The target was the ACT-like domain of the biosynthetic L-threonine dehydratase IlvA from Staphylococcus aureus.

Target sequence: HYFILNFPQRPGALREFVNDVLGPQDDITKFEYLKKSSQNTGTVIIGIQLKDHDDLIQLKQRVNHFDPSNIYINE

Starting antibody Fv, numbered sequentially along its heavy (H:) and light (L:) chains: VH: QVQLVQSGAEVKKPGASVKVSCKASGYTFTKYAINWMRQAPGQGLEWMGWILPKNGETTYADKFQGRVTFTLDTSISTAYMELSRLRSDDTAVYYCARPQGLRVRGAIGYWGQGTLVTVSS VL: DVVMTQSPLSLPVTLGQPASISCRSSQSLVYIGDVSLLHWYLQKPGQSPQLLIYLGDFRKSGVPDRFSGSGSGTDFTLKISRVEAEDVGVYYCMQSLHSPPTFGQGTKLEIK

Folding the sequences together gives this model.
Amino acid sequence: HYFILNFPQRPGALREFVNDVLGPQDDITKFEYLKKSSQNTGTVIIGIQLKDHDDLIQLKQRVNHFDPSNIYINE
Amino acid sequence: QVQLVQSGAEVKKPGASVKVSCKASGYTFTKYAINWMRQAPGQGLEWMGWILPKNGETTYADKFQGRVTFTLDTSISTAYMELSRLRSDDTAVYYCARPQGLRVRGAIGYWGQGTLVTVSS
Amino acid sequence: DVVMTQSPLSLPVTLGQPASISCRSSQSLVYIGDVSLLHWYLQKPGQSPQLLIYLGDFRKSGVPDRFSGSGSGTDFTLKISRVEAEDVGVYYCMQSLHSPPTFGQGTKLEIK
């Protein structure tokens, strides 16, 4: 599963994502900047592997809370 | 305010079993793992394993595999740790704890007050 | 198991002076990007451990800003810019990347 996000480029943003957005057994498999637009934000693609596919809906909700403009890829 | 309240101190003889309870409050019990750690007197901390209340999945440290069992009663937001075939070197303070965030592979954010288990003949 | 080695094991400090505690792991603790799964705890006398710093350098809410974490990969440092009486206790580092999670042996901080 892949998401495109506007990711804050401040210290701690990736830590917040790891701590608050990933579910109990979710793992990041890809993290790449697609476009750096400012010191405050950048466009990233994040790949996430879920152990339990039933958690996808809740993961999408947490991602949406983190960045409401996110784009989910690979339905 | 997240709070984990453990059962009181226990004195056991070698060969017996002990069951420690851990009552959680101040958060949604099923969203976070419960970890168990212990600390022998004057010693450092040792991880024993975790249980995931969502589905009851457990992971036990190899050292305790076969002697420890984690259980839950979600209706009262309580986790239990039972350690069997006790030895004198099982004398320790036992802690339940919850992660800081959702991931089981994260920091341990909230700790119970500890339960002293003394194993002596 | 990943071995976590702290130094010093005993740290007498004068009130108001800085303190520094080192933690070294036998394996890299980098999870992704600049995020390391290395955490710091303080256990005050007679109390349970409490989380100070997590994910390398992220300060838990309510922890004074005189505490800071730094480091990369295998070498990590906890710093206290000005030690206060309430900082007395045993400090532990912990890694959560590799199973099983493991703790350092502890650093006892005392006021001299």

All structures and effects described here came from computation, and none was measured in an experiment.

Round 1 tested L:Y31->I in CDR-L1. The tyrosine lay against target V18 and hydrogen-bonded to target D27 and the backbone of I28. In summary, the substitution was a predicted setback, and the starting design remained the parent sequence. Isoleucine kept the V18 contact but had no hydroxyl to offer the polar groups of the target strand, which probably accounted for much of the cost.

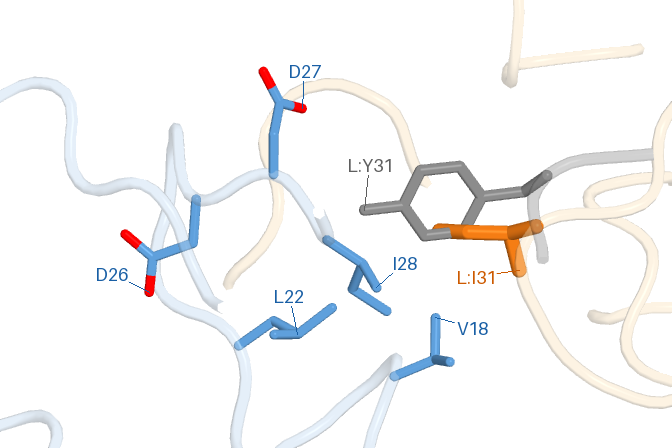
L:Y31->I beside target V18, D27 and I28, with the old side chain in gray, the new one in orange and target residues in blue. Here and below, any dashes link polar atoms that lie close in one sampled model; the text goes by what most predictions agree on, which may be fewer bonds.

Round 2 made L:I32->M next door, where isoleucine rested among the nonpolar target residues L14, I28 and F31. This rendered the binder less potent in the prediction and was dropped. Methionine reached I28 and F31 but not L14, and L:F58 lost touch with target R15 and E16. A compact, branched side chain may have suited this patch better than a long, flexible one.

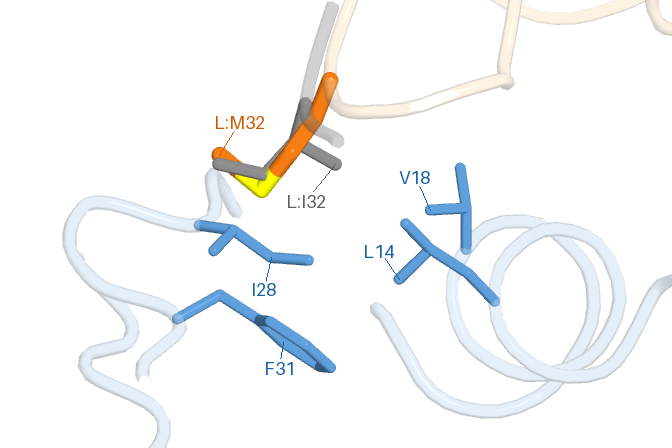
L:I32->M with target L14, V18, I28 and F31.

Round 3 introduced L:G33->E at a CDR-L1 glycine that only grazed target L14. For this substitution, predicted binding was slightly higher, and it entered the parent sequence. Glutamate lay against target L14 and F31 without forming a salt bridge, so the small benefit plausibly came from its methylene groups covering nonpolar surface.

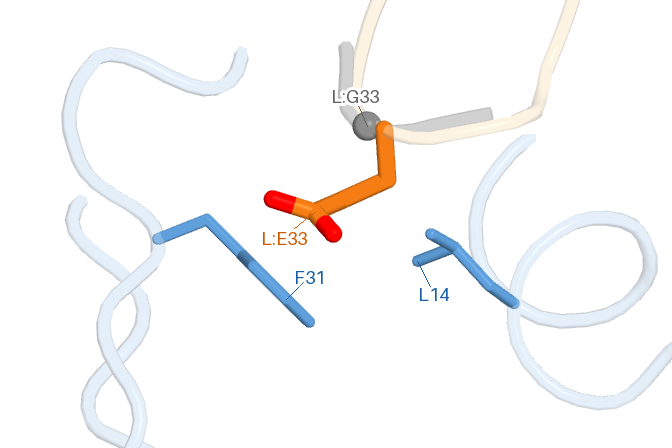
L:G33->E with target L14 and F31.

Round 4 combined H:R103->N/L:F58->E. The CDR-H3 arginine touched target V18 and L22, hydrogen-bonded to the D26 backbone and formed a salt bridge with D27, while the CDR-L2 phenylalanine covered target G12, R15 and E16. The computed verdict was an improvement, and both were carried forward.

Asparagine gave up V18 and the salt bridge, kept L22, and bonded to the backbone at both G23 and D26. Glutamate touched only R15, which also gained backbone hydrogen bonds from L:D34 and L:L55 and a salt bridge with L:D34. A better-held R15 or a neater fit in CDR-H3 could have contributed, but the effects of the two substitutions could not be separated.

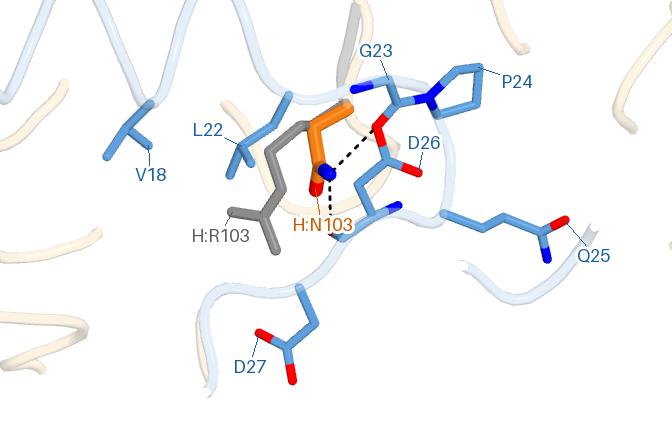
H:R103->N with target V18, L22, G23, D26 and D27.

Round 5 tried H:L102->W in CDR-H3, where leucine leaned on target G23 and R62. The substitution rendered the modelled binder far less potent and was discarded. Tryptophan kept those partners, added target P24 and made a main-chain hydrogen bond with N19, while its neighbor H:N103 lost target L22. These contacts did not explain so large a fall, although the bulky indole may have strained the loop.

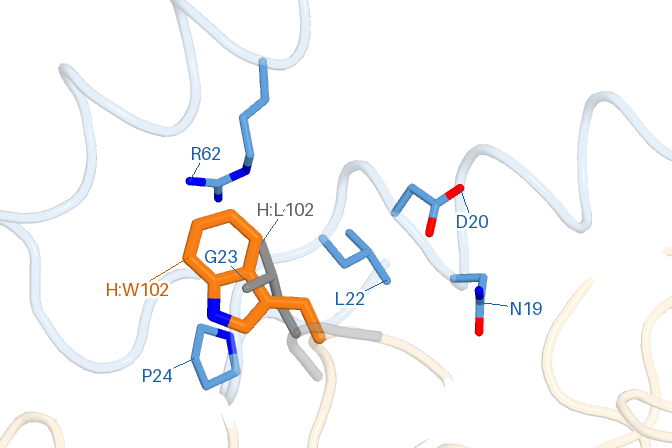
H:L102->W with target N19, G23, P24 and R62.

Round 6 shortened a CDR-H2 side chain with H:E57->D. The glutamate hydrogen-bonded to target Q25 and paired with the charge of K51. Predicted binding was steady, and the parent sequence stood. Aspartate preserved both interactions, and H:N55 gained a hydrogen bond to Q25, suggesting that the exact reach of the acid mattered little.

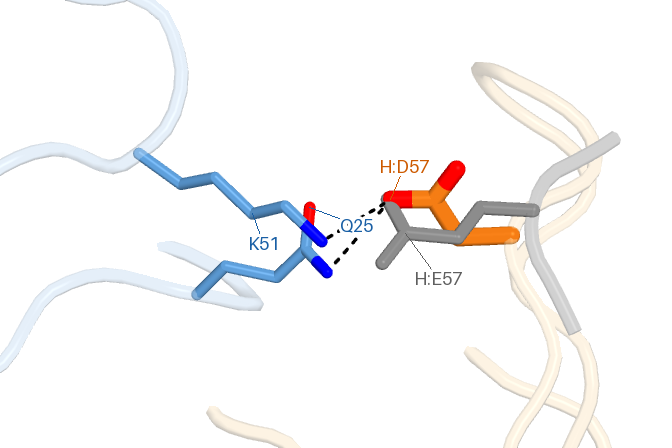
H:E57->D with target Q25 and K51.

Round 7 applied H:E57->R/L:I32->V, altering both the glutamate that engaged target Q25 and K51 and the isoleucine that met L14, I28 and F31. Taken together, this was a neutral change in the prediction, and neither was kept. Arginine lost the glutamate's interactions and brought a positive charge near K51, whereas valine retained the isoleucine's partners. Either the salt bridge was dispensable and the smaller branched residue sufficient, or opposing effects cancelled.

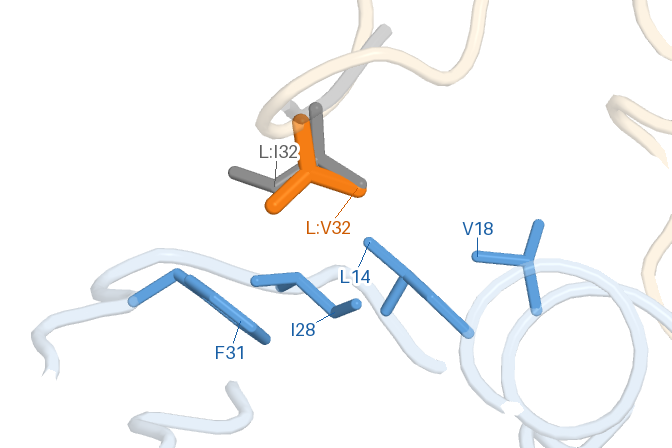
L:I32->V with target L14, V18, I28 and F31.

Round 8 examined L:Y31->W. In the parent sequence, the tyrosine touched target V18, L22 and I28 and hydrogen-bonded to D27 and the I28 backbone. The substitution left the binder far less potent by computation and was rejected. Tryptophan still reached V18, L22 and D27 but lost I28 entirely, while L:I32 parted from target F31 and L:V35 from R15. The larger ring apparently could not reproduce tyrosine's geometry and unsettled the surrounding loop.

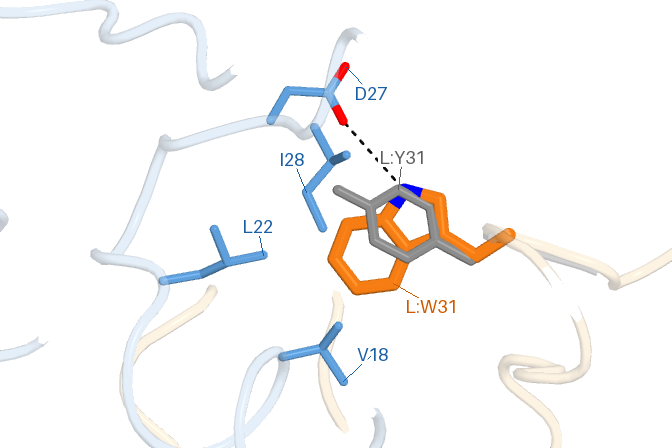
L:Y31->W with target V18, L22, D27 and I28.

Round 9 made L:V35->Q at a CDR-L1 valine nestled against target L14 and R15. For this variant, predicted binding was far lower, and valine stayed. The complex could not be modelled with confidence, so no new contacts could be assigned. One possibility was that a longer, polar side chain could not be accommodated so close to the target helix.

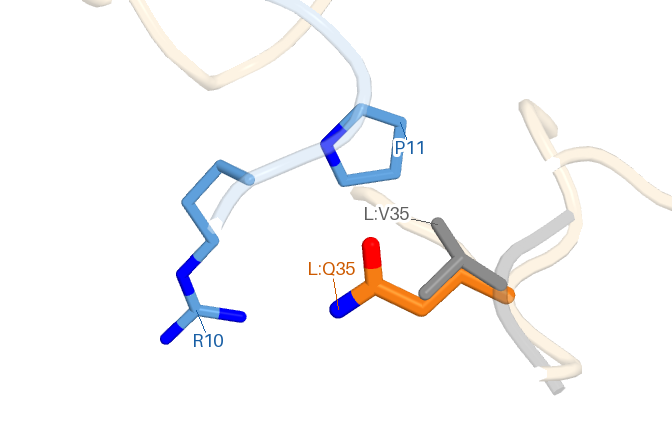
L:V35->Q with target R10 and P11, showing the old binder laid onto the new pose.

Round 10 turned to CDR-H1 with H:K31->T, where lysine only brushed target P24. The predicted result was a neutral change, which was not adopted. Threonine made equally faint contact with P24, and the position seemed too peripheral for its charge or length to count for much.

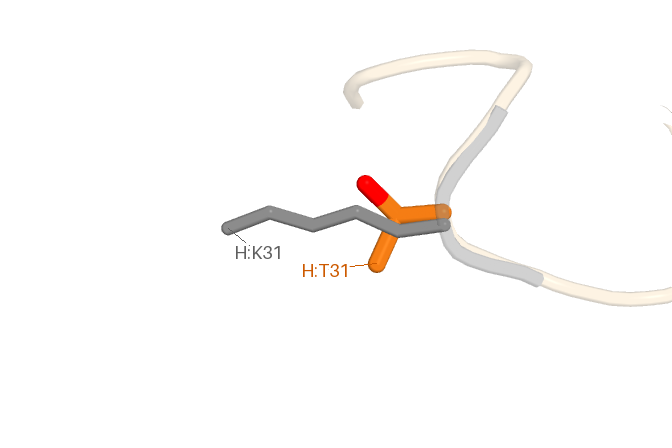
H:K31->T, with no target residue near enough to be drawn.

Round 11 tested L:L55->Q in CDR-L2. The leucine lay alongside target R15 and hydrogen-bonded to it through its own backbone. This rendered the binder slightly less potent in the model, so leucine was retained. Glutamine kept both interactions, although L:D57 no longer fitted closely against R15. A nonpolar neighbor may have been a little better suited to the arginine's aliphatic stem.

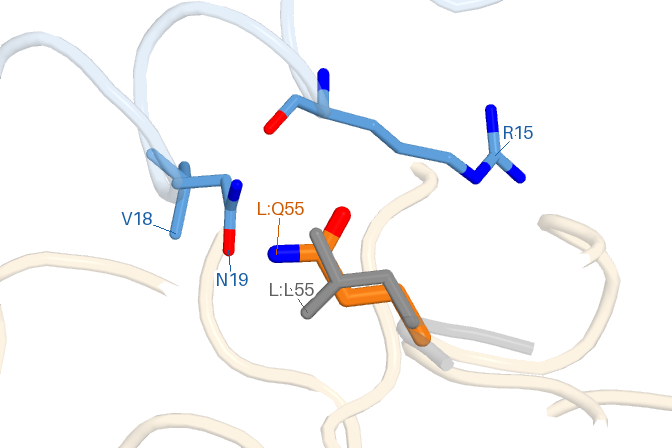
L:L55->Q with target R15, V18 and N19.

Round 12 made L:E58->M, replacing the glutamate that had rested against target R15 since round 4. Computed binding was slightly higher, and methionine joined the parent sequence. It touched the same arginine, so the contacts offered no clear explanation. The result did suggest that a negative charge was unnecessary here, even beside a positive residue.

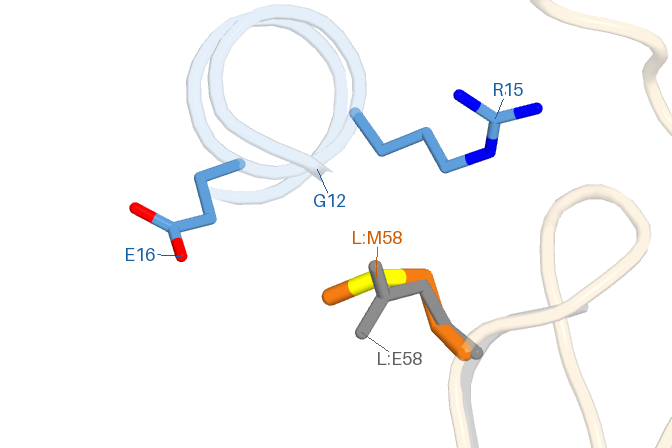
L:E58->M with target G12, R15 and E16.

Round 13 tried H:N103->W, where asparagine touched target L22 and bonded to the backbone of G23 and D26. In sum, the change was predicted to be neutral, and asparagine remained. Tryptophan kept L22 and the D26 bond, lost the G23 bond and reached target V18. However, L:Y31 lost V18, and target R15 lost its salt bridge to L:D34 and its hydrogen bond to L:L55. Any local gain may have been offset in the light chain.

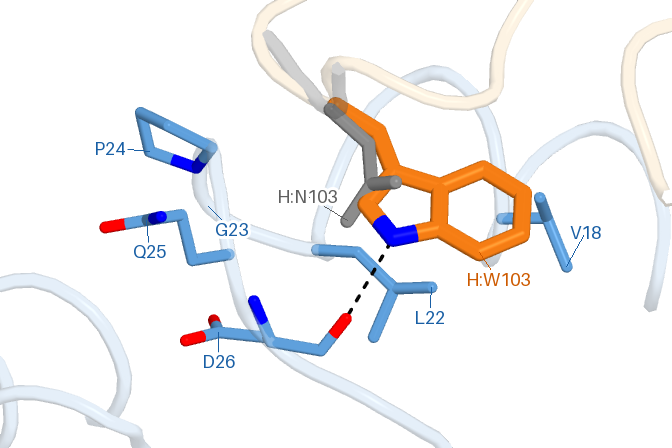
H:N103->W with target V18, L22, G23 and D26.

Round 14 replaced the same asparagine, with its contacts to target L22, G23 and D26, through H:N103->L. This rendered the binder neither more nor less potent in the prediction, leaving the parent sequence unchanged. Leucine touched L22 but made no side-chain hydrogen bonds, while H:L102 gained a main-chain bond with target N19. The asparagine's polar contacts therefore appeared replaceable.

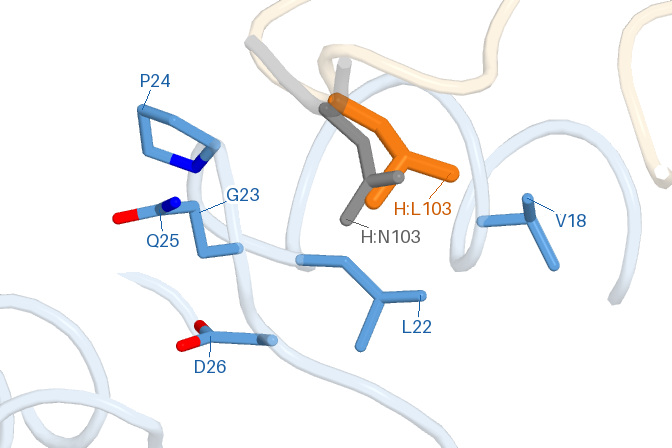
H:N103->L with target L22, G23 and D26.

Round 15 combined H:L102->E/L:Y31->S. The leucine met target G23 and R62, and the tyrosine touched V18 and I28 while bonding to D27 and the I28 backbone. For this pair, predicted binding was far lower, and both were discarded. Glutamate lay against target G23 and P24 and formed a salt bridge with R62, but serine made no lasting contact, and target R15 lost its hydrogen bonds to the L:D34 and L:L55 backbones. Given rounds 1 and 8, removing the tyrosine was the likelier cause, though a cost from the glutamate could not be excluded.

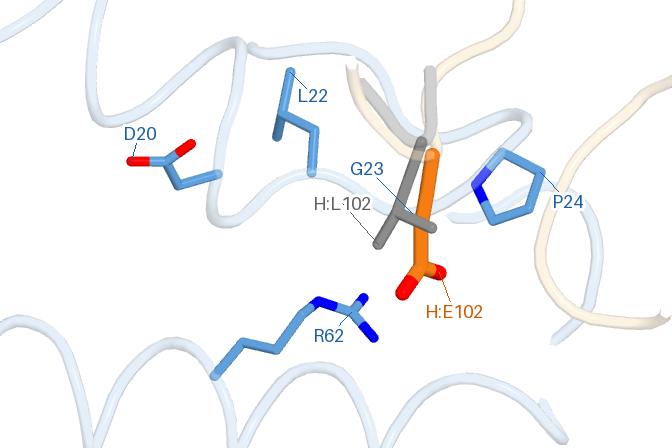
H:L102->E with target G23, P24 and R62.

Round 16 applied H:E57->R/H:V104->L. The glutamate engaged target Q25 and K51, and the CDR-H3 valine sat against P24, sharing a main-chain hydrogen bond with it. The computed verdict was a setback, and neither was adopted. Arginine kept a bond to Q25 but lost the salt bridge, leucine preserved the P24 contacts, and L:Y54 lost target N19. Since arginine had been tolerated in round 7, suspicion fell on the larger leucine or on the combination, but neither substitution was tested alone.

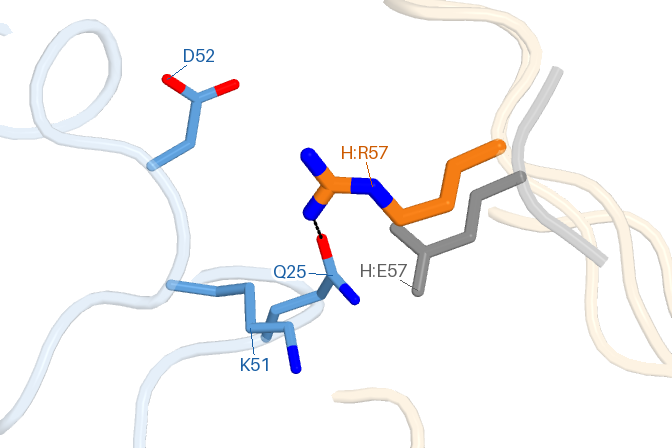
H:E57->R with target Q25, K51 and D52.

Round 17 made H:L102->G, removing the side chain that leaned on target G23 and R62. Modelled binding held steady, and the parent sequence was kept. Glycine only skimmed target N19, L22, G23 and P24, while H:N103 gained a hydrogen bond to the P24 backbone. The leucine seemed to contribute little that a small adjustment of the loop could not replace.

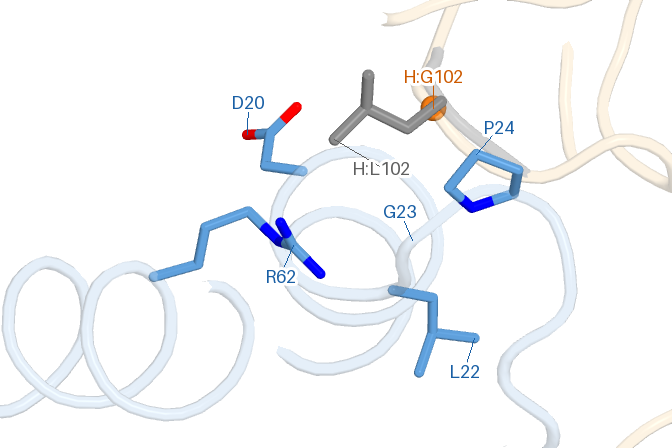
H:L102->G with target L22, G23, P24 and R62.

The best design overall carried H:R103->N/L:G33->E/L:F58->M. It was predicted to bind far better than the starting antibody, and its interface was modelled with moderate confidence.

Final sequence: VH: QVQLVQSGAEVKKPGASVKVSCKASGYTFTKYAINWMRQAPGQGLEWMGWILPKNGETTYADKFQGRVTFTLDTSISTAYMELSRLRSDDTAVYYCARPQGLNVRGAIGYWGQGTLVTVSS VL: DVVMTQSPLSLPVTLGQPASISCRSSQSLVYIEDVSLLHWYLQKPGQSPQLLIYLGDMRKSGVPDRFSGSGSGTDFTLKISRVEAEDVGVYYCMQSLHSPPTFGQGTKLEIK

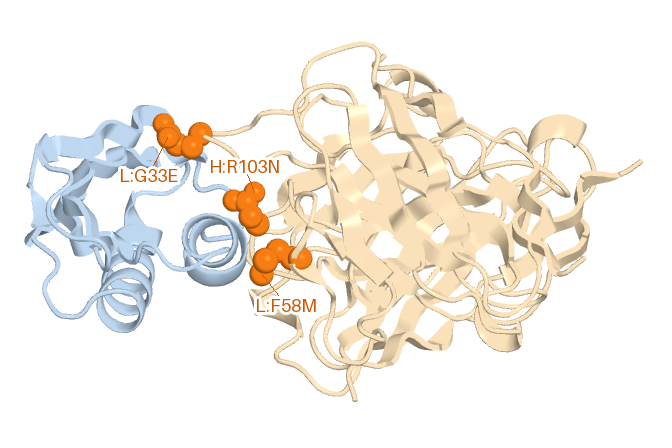
The whole final complex, with the target in pale blue, the binder in pale orange and the side chains that differ from the start as orange spheres.

The predictions favored a binder anchored by CDR-L1. Tyrosine at L:31 joined nonpolar contact with target V18 and I28 to hydrogen bonds along the D27 and I28 strand. Beside it, the surface formed by target L14, I28 and F31 suited compact, branched residues at L:32 and L:35, with a slight preference for glutamate over glycine at L:33. Target R15 was held by the acids L:D34 and L:D57, which were never varied, and flanked by L:L55 and L:M58, where nonpolar side chains did slightly better than the polar ones compared with them.

The heavy chain covered the target loop from L22 to D26 and was generally more forgiving. Asparagine, leucine and tryptophan served about equally at H:103, all touching L22, as did leucine and glycine at H:102 and either acid at H:57. Valine remained the safer choice at H:104, while the salt bridges from H:K54 to target D52 and D55 and from H:R105 to D27 went untested.

The predictions argued against replacing L:Y31, and against methionine at L:32, glutamine at L:35 and tryptophan at H:102. They favored preserving the close fit of CDR-L1 over adding bulk for the sake of extra contacts.